Client: The target is the PH domain of human Pleckstrin homology domain-containing family N member 1.

Target sequence: VVHYAKVQLRFQHSQDVSDCYLELFPAHLYFQAHGSEGLTFQGLLPLTELSVCPLEGSREHAFQITGPLPAPLLVLCPSRAELDRWLYHLEKQTALL

Starting nanobody: EVQLVESGGGLVQPGRSLTLSCAASGFSVSDYEMGWYRQAPGKQRELVAAIESYIIAYADSVKGRFTISRDNAKNSIYLQMNSLRPEDTALYYCAAFDYNIGKRYWGQGTQVTVSS

In silico complex, binder last:
Amino acid sequence: VVHYAKVQLRFQHSQDVSDCYLELFPAHLYFQAHGSEGLTFQGLLPLTELSVCPLEGSREHAFQITGPLPAPLLVLCPSRAELDRWLYHLEKQTALL
Amino acid sequence: EVQLVESGGGLVQPGRSLTLSCAASGFSVSDYEMGWYRQAPGKQRELVAAIESYIIAYADSVKGRFTISRDNAKNSIYLQMNSLRPEDTALYYCAAFDYNIGKRYWGQGTQVTVSS
Repeated sequence: VVHYAKVQLRFQHSQDVSDCYLELFPAHLYFQAHGSEGLTFQGLLPLTELSVCPLEGSREHAFQITGPLPAPLLVLCPSRAELDRWLYHLEKQTALL
Repeated sequence: EVQLVESGGGLVQPGRSLTLSCAASGFSVSDYEMGWYRQAPGKQRELVAAIESYIIAYADSVKGRFTISRDNAKNSIYLQMNSLRPEDTALYYCAAFDYNIGKRYWGQGTQVTVSS
């Protein structure tokens, strides 16, 4: 794994967030998150099909993942430092593809 | 016309495996949220597993035992059910959700019975 950290995931139209480990592999981004109502979600997202955008003007340390997803995925990092590490690693791995 | 045809159900002993298949027509499985639901006698229909794009969801009761998959070339989805238990006994339905009109389509179901 290239990088992994505990983050909160939020779908764009939901007030609920899920704690999970987000894992960056050389060509994929992986997560497993427990949702409400007894469901577990897994995502294995190919980096070549994703767009990553830091949230401007937000007081939260967050970035948004879009692409071939039903709705944008919001990633909330616990600190600015962790956000910066994610943006660095994602940019580097995407550039290698 | 959207059609979903399930197959692969049957009577099996606890601990055994079954694979369910759902053949779709009238749309591409890659464009819809596809899922397996189940309904036991006297209970409400519940989601078992769903697949959309690169995200998969499982009911916690089946996580680690059941695996949903999609074959775009055969326009089909599958449910591999391992380590079957009596509480998995139910009528299993394939479902497809059309985001454009907000409608879920259902197959007729295939019975799975787990009993010694």

Consultant: All structures and effects on binding here are computed predictions, with no experiment behind them.

Client: Numbering sequentially along each chain, what comes of giving the nanobody isoleucine in place of Ser53 and tyrosine in place of Ile55?

Consultant: A large predicted loss. In CDR2, Ser53 hydrogen-bonds to the backbone of target Pro68, and Ile55 rests against target Phe31 and Leu69. The variant cannot be placed reliably. Crowding is plausible, but neither mutation can be blamed alone.

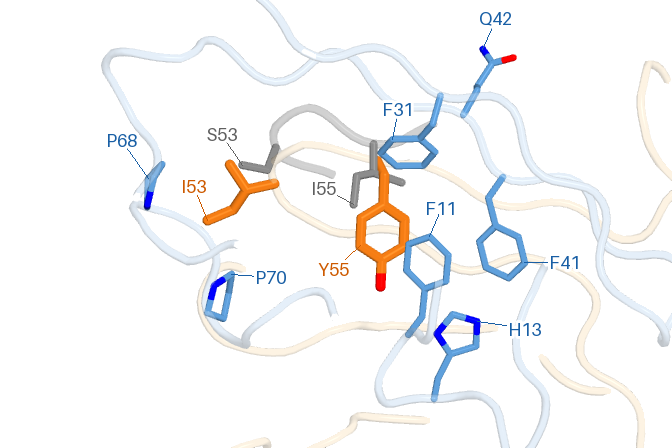
Isoleucine in place of Ser53 and tyrosine in place of Ile55, with old side chains gray, new ones orange and target residues, including Phe31 and Pro68, blue. Only one of the repeated predictions is pictured each time, with dashes for its possible hydrogen bonds; the text goes by what most predictions agree on, which may be fewer bonds.

Client: What about lysine in place of Tyr54 and serine in place of Ile56?

Consultant: That ranks far worse. Tyr54 lies against target Leu45, Pro46 and Glu49 and hydrogen-bonds to that glutamate, while Ile56 pairs backbones with target Gln42. No dependable complex emerges, so losing the aromatic surface is only a possible cause.

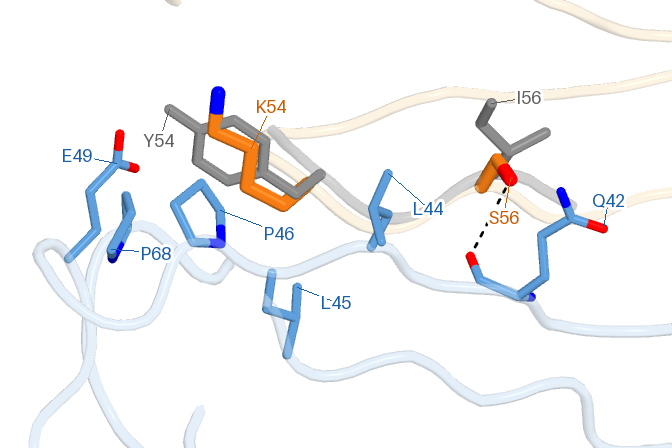
Lysine in place of Tyr54 and serine in place of Ile56, near target Gln42, Pro46 and Glu49.

Client: And asparagine in place of Tyr54, with valine in place of Ala57?

Consultant: This is predicted to diminish binding, and the binding mode becomes uncertain. Asparagine may cover the tyrosine's patch poorly, or branched valine may fit badly where Ala57 meets target Phe41.

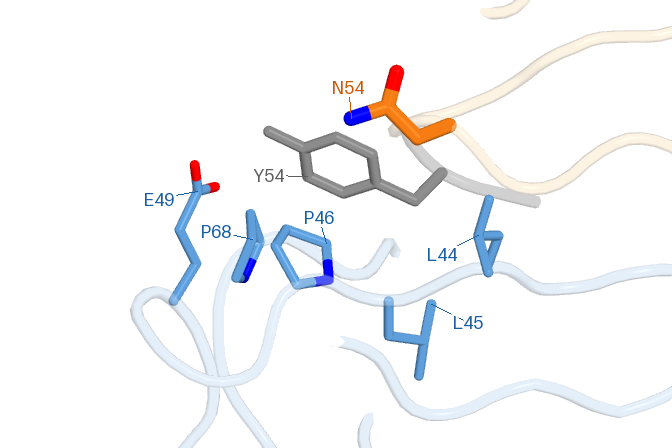
Asparagine in place of Tyr54, overlaid on the earlier pose beside target Leu45, Pro46 and Glu49.

Client: Threonine in place of Ala59?

Consultant: It is predicted to be tolerated, without benefit. Either CDR2 residue only grazes target Gly38 and Leu39. The starting design remains the template, the best so far on which each step builds.

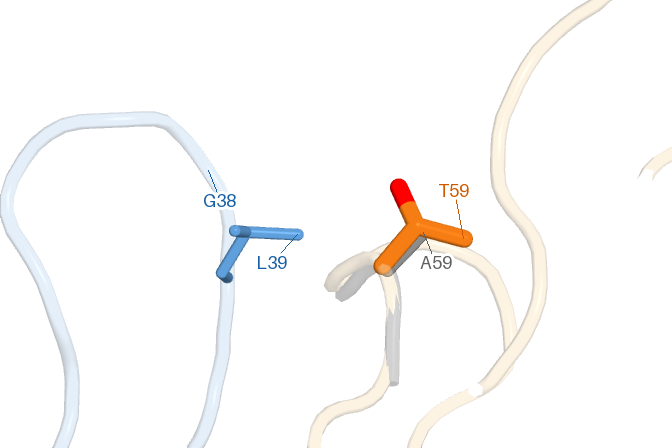
Threonine in place of Ala59, near target Gly38 and Leu39.

Client: How about tyrosine in place of both Ile55 and Ala57?

Consultant: The pair is predicted to be severely damaging. The original side chains sit against target Phe31, Leu69 and Phe41. That hydrophobic surface may lack room for the added rings, though there is no trustworthy structure to confirm it.

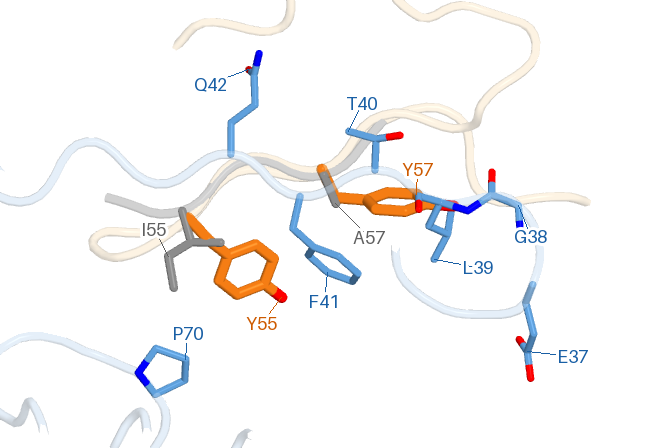
Tyrosine in place of Ile55 and Ala57, overlaid on the earlier pose near target Leu39, Phe41 and Pro70.

Client: Glutamine in place of Ala57 and isoleucine in place of Tyr58?

Consultant: A predicted gain, and this becomes the template. Gln57 keeps the contact with target Phe41. Ile58 retains the backbone hydrogen bond to target Thr40 and also nestles against it. A closer fit along this target strand may be the reason, but the mutations' contributions cannot be separated.

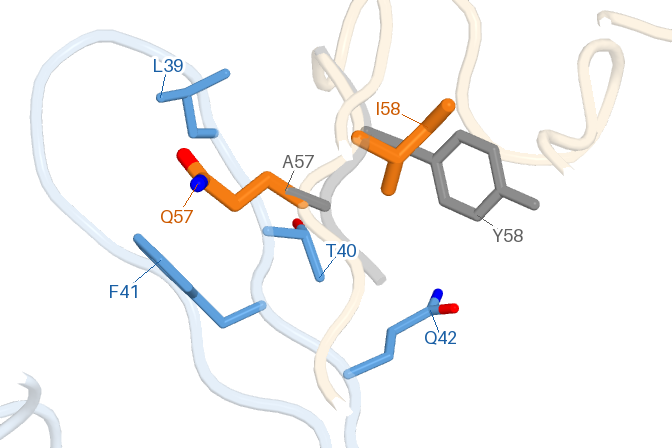
Glutamine in place of Ala57 and isoleucine in place of Tyr58, beside target Thr40 and Phe41.

Client: What does tryptophan in place of Tyr32 do?

Consultant: It ranks about the same and is not kept. Neither ring at this CDR1 position makes lasting contact with the target.

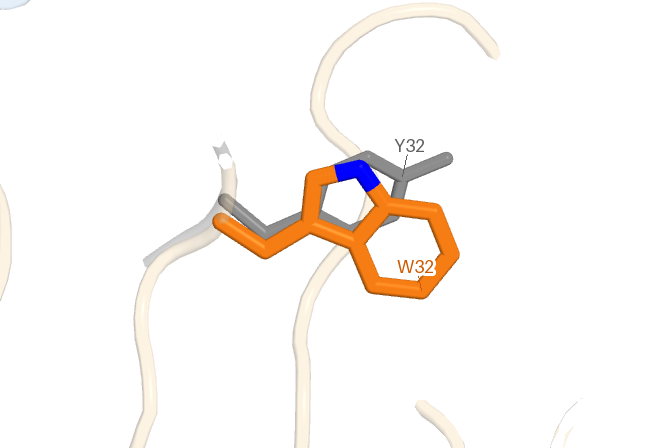
Tryptophan in place of Tyr32, with no target residue close enough to draw.

Client: Valine in place of Ser53?

Consultant: That is expected to reduce affinity. Valine has no hydroxyl, and the hydrogen bond to target Pro68 disappears. Binder Tyr99 gains contact with target Pro70, apparently without compensating.

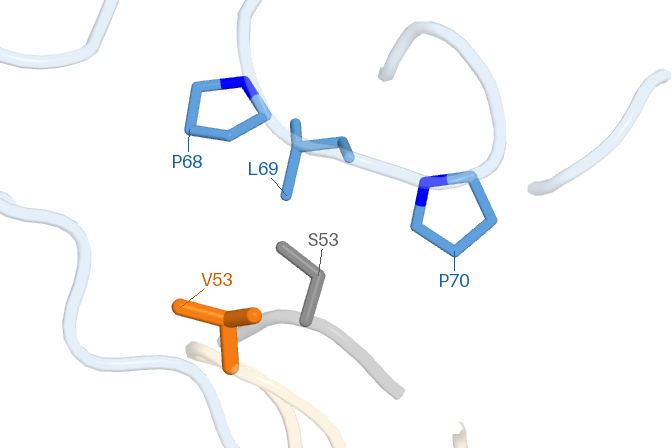
Valine in place of Ser53, near target Pro68, Leu69 and Pro70.

Client: And tryptophan in place of Tyr32 together with glycine in place of Ser53?

Consultant: This step ranks better, and both mutations enter the template. Trp32 still makes no stable contact and was neutral alone, which points to glycine. Gly53 merely brushes target Leu69 and also gives up the bond to target Pro68, so losing that bond cannot by itself explain the valine result. Small size or backbone freedom probably matters more beside this loop.

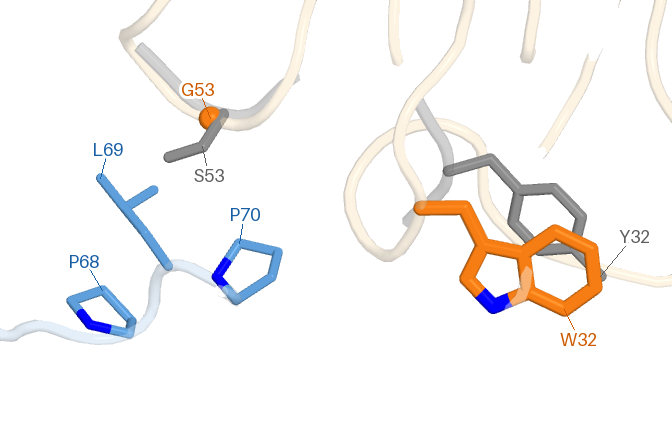
Glycine in place of Ser53 and tryptophan in place of Tyr32, with target Pro68, Leu69 and Pro70.

Client: Arginine in place of Glu33?

Consultant: It is predicted to boost binding and is carried forward. The CDR1 glutamate hardly reaches target His13, whereas arginine, a long hydrogen-bond donor, lies against it and bonds to it. Binder Gln57 also picks up target Leu39, and binder Tyr99 picks up target Ala71.

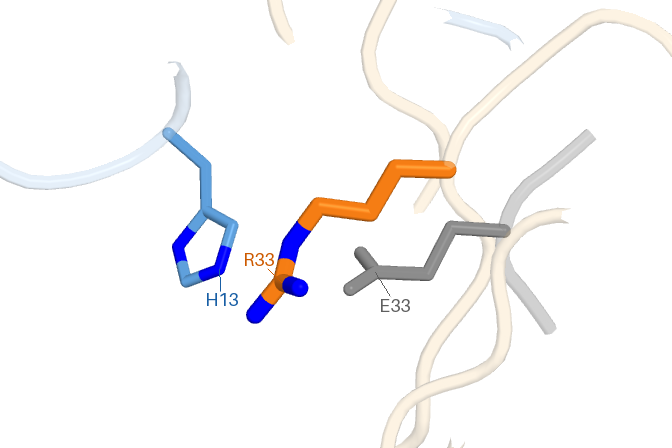
Arginine in place of Glu33, beside target His13.

Client: Threonine in place of Ser28?

Consultant: The ranking is essentially unchanged, so the template stands. This CDR1 position has no persistent target contact with either side chain.

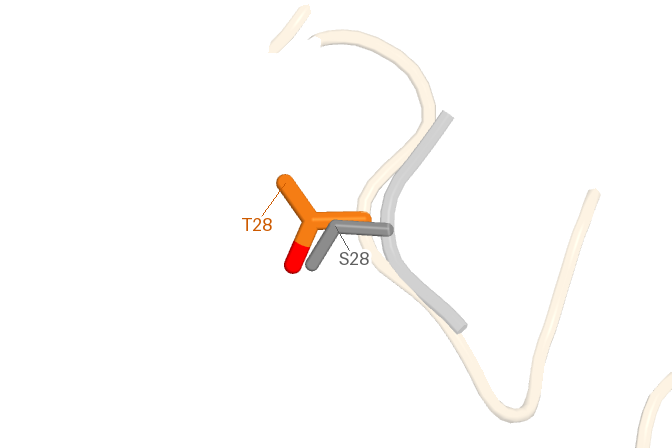
Threonine in place of Ser28, with no target residue within drawing range.

Client: What of aspartate in place of Glu52 and asparagine in place of Tyr99?

Consultant: A predicted loss. Asp52 preserves the CDR2 contact with target Pro70. In CDR3, however, Tyr99 spans target Gln12, His13, Pro70 and Ala71, and asparagine holds none of them. Binder Arg33 also loses target His13, and binder Gln57 loses target Leu39, although CDR2 adds contacts with target Pro68 and Pro70. The missing ring is a likely cause, but this step does not isolate it.

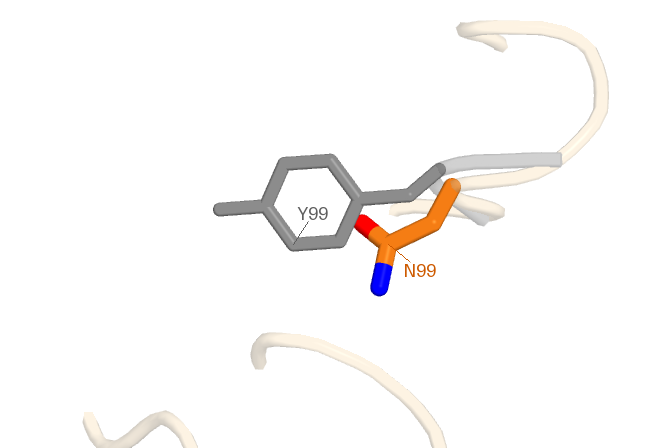
Asparagine in place of Tyr99, with the old binder overlaid on the new pose and no target residue near enough to draw.

Client: Glycine in place of Asp31 and leucine in place of Gln57?

Consultant: Together they are expected to reduce affinity sharply. Asp31 only skims target Pro70, and glycine loses that touch. Leu57 keeps target Phe41 but not Leu39. Binder Ile58 gains contact with target Thr40, yet binder Arg33 and Tyr99 let go of target His13 and Ala71, respectively. Either mutation might be shifting how the nanobody sits.

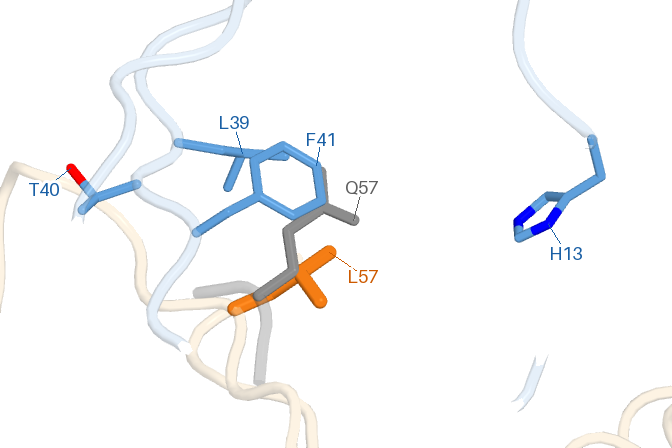
Leucine in place of Gln57, with target His13, Leu39 and Phe41.

Client: Threonine in place of Ser30 and asparagine in place of Arg33?

Consultant: That ranks worse. Ser30 has only a glancing contact with target Pro70 to lose. Asn33 no longer engages target His13, probably being too short, and binder Gln57 loses target Leu39. This fits the earlier benefit of arginine, though threonine may contribute.

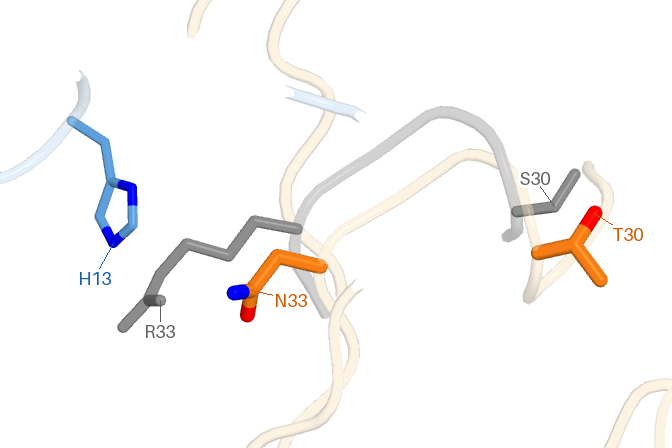
Asparagine in place of Arg33 and threonine in place of Ser30, with target His13.

Client: Serine in place of Ile55?

Consultant: It is predicted to be highly damaging. In the template, Ile55 sits among target Phe11, Phe31 and Leu69, and with serine no convincing complex forms. A small polar group presumably leaves this hydrophobic patch unfilled. Here the effect belongs to one mutation.

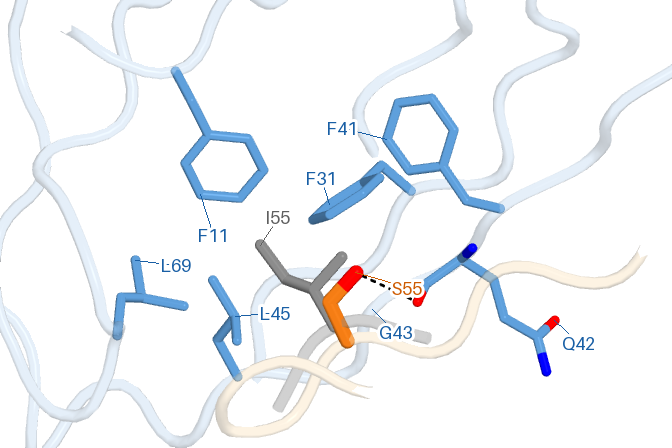
Serine in place of Ile55, near target Phe11, Phe31 and Leu69.

Client: Leucine in place of Trp32 and aspartate in place of Tyr99?

Consultant: This is predicted to diminish binding. Leucine drops the tryptophan's faint touch on target Pro70. Asp99 hydrogen-bonds to target His13 but gives up the tyrosine's broad coverage, while binder Arg33 loses that histidine and binder Gln57 loses target Leu39. A polar bond seems a poor substitute for the ring, although the mutations are not separated.

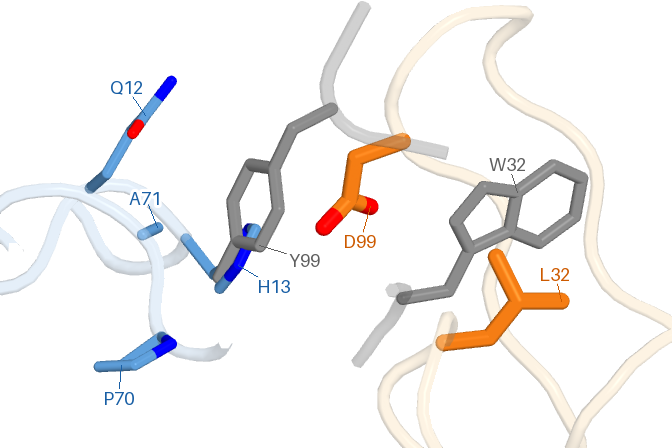
Aspartate in place of Tyr99 and leucine in place of Trp32, with target Gln12, His13, Pro70 and Ala71.

Client: Threonine in place of Ile58?

Consultant: It is predicted to be tolerated, but does not displace the template. The hydrogen bond to target Thr40 survives, as is reasonable for a bond between backbones.

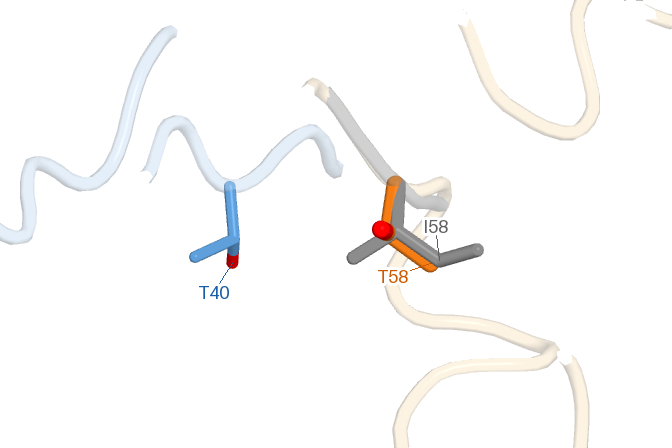
Threonine in place of Ile58, beside target Thr40.

Client: Which design is best overall?

Consultant: The one carrying Trp32, Arg33, Gly53, Gln57 and Ile58. It ranks far better than the start, and its interface is predicted with confidence.

Final sequence: EVQLVESGGGLVQPGRSLTLSCAASGFSVSDWRMGWYRQAPGKQRELVAAIEGYIIQIADSVKGRFTISRDNAKNSIYLQMNSLRPEDTALYYCAAFDYNIGKRYWGQGTQVTVSS

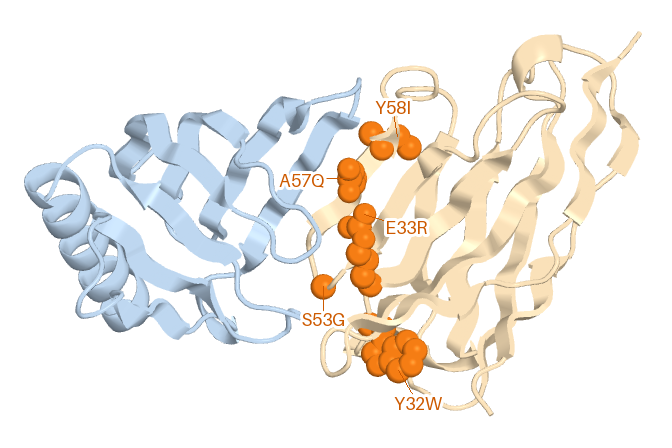
The whole final complex, with the target pale blue, the binder pale orange and side chains that differ from the start as orange spheres.

Client: So what does this target want from a binder?

Consultant: The predictions favor an interface built around CDR2, with binder positions 56, 58 and framework 60 pairing backbones with target Gln42, Thr40 and Gly38. Binder position 55 is best served by a hydrophobic side chain like isoleucine, facing target Phe11, Phe31 and Leu69. They also favor glycine at binder position 53 and arginine at 33, reaching target His13.

On the weaker evidence of paired mutations, they favor binder Tyr54 against target Pro46 and Glu49, binder Gln57 over target Leu39 and Phe41, and binder Tyr99 bridging the target's His13 and Pro70 loops.

In the binder, they argue against serine at 55 and branched residues at 53, and less firmly against tyrosine at 55 or removing the rings at 54 and 99. Threonine at 28, 58 or 59 makes little predicted difference.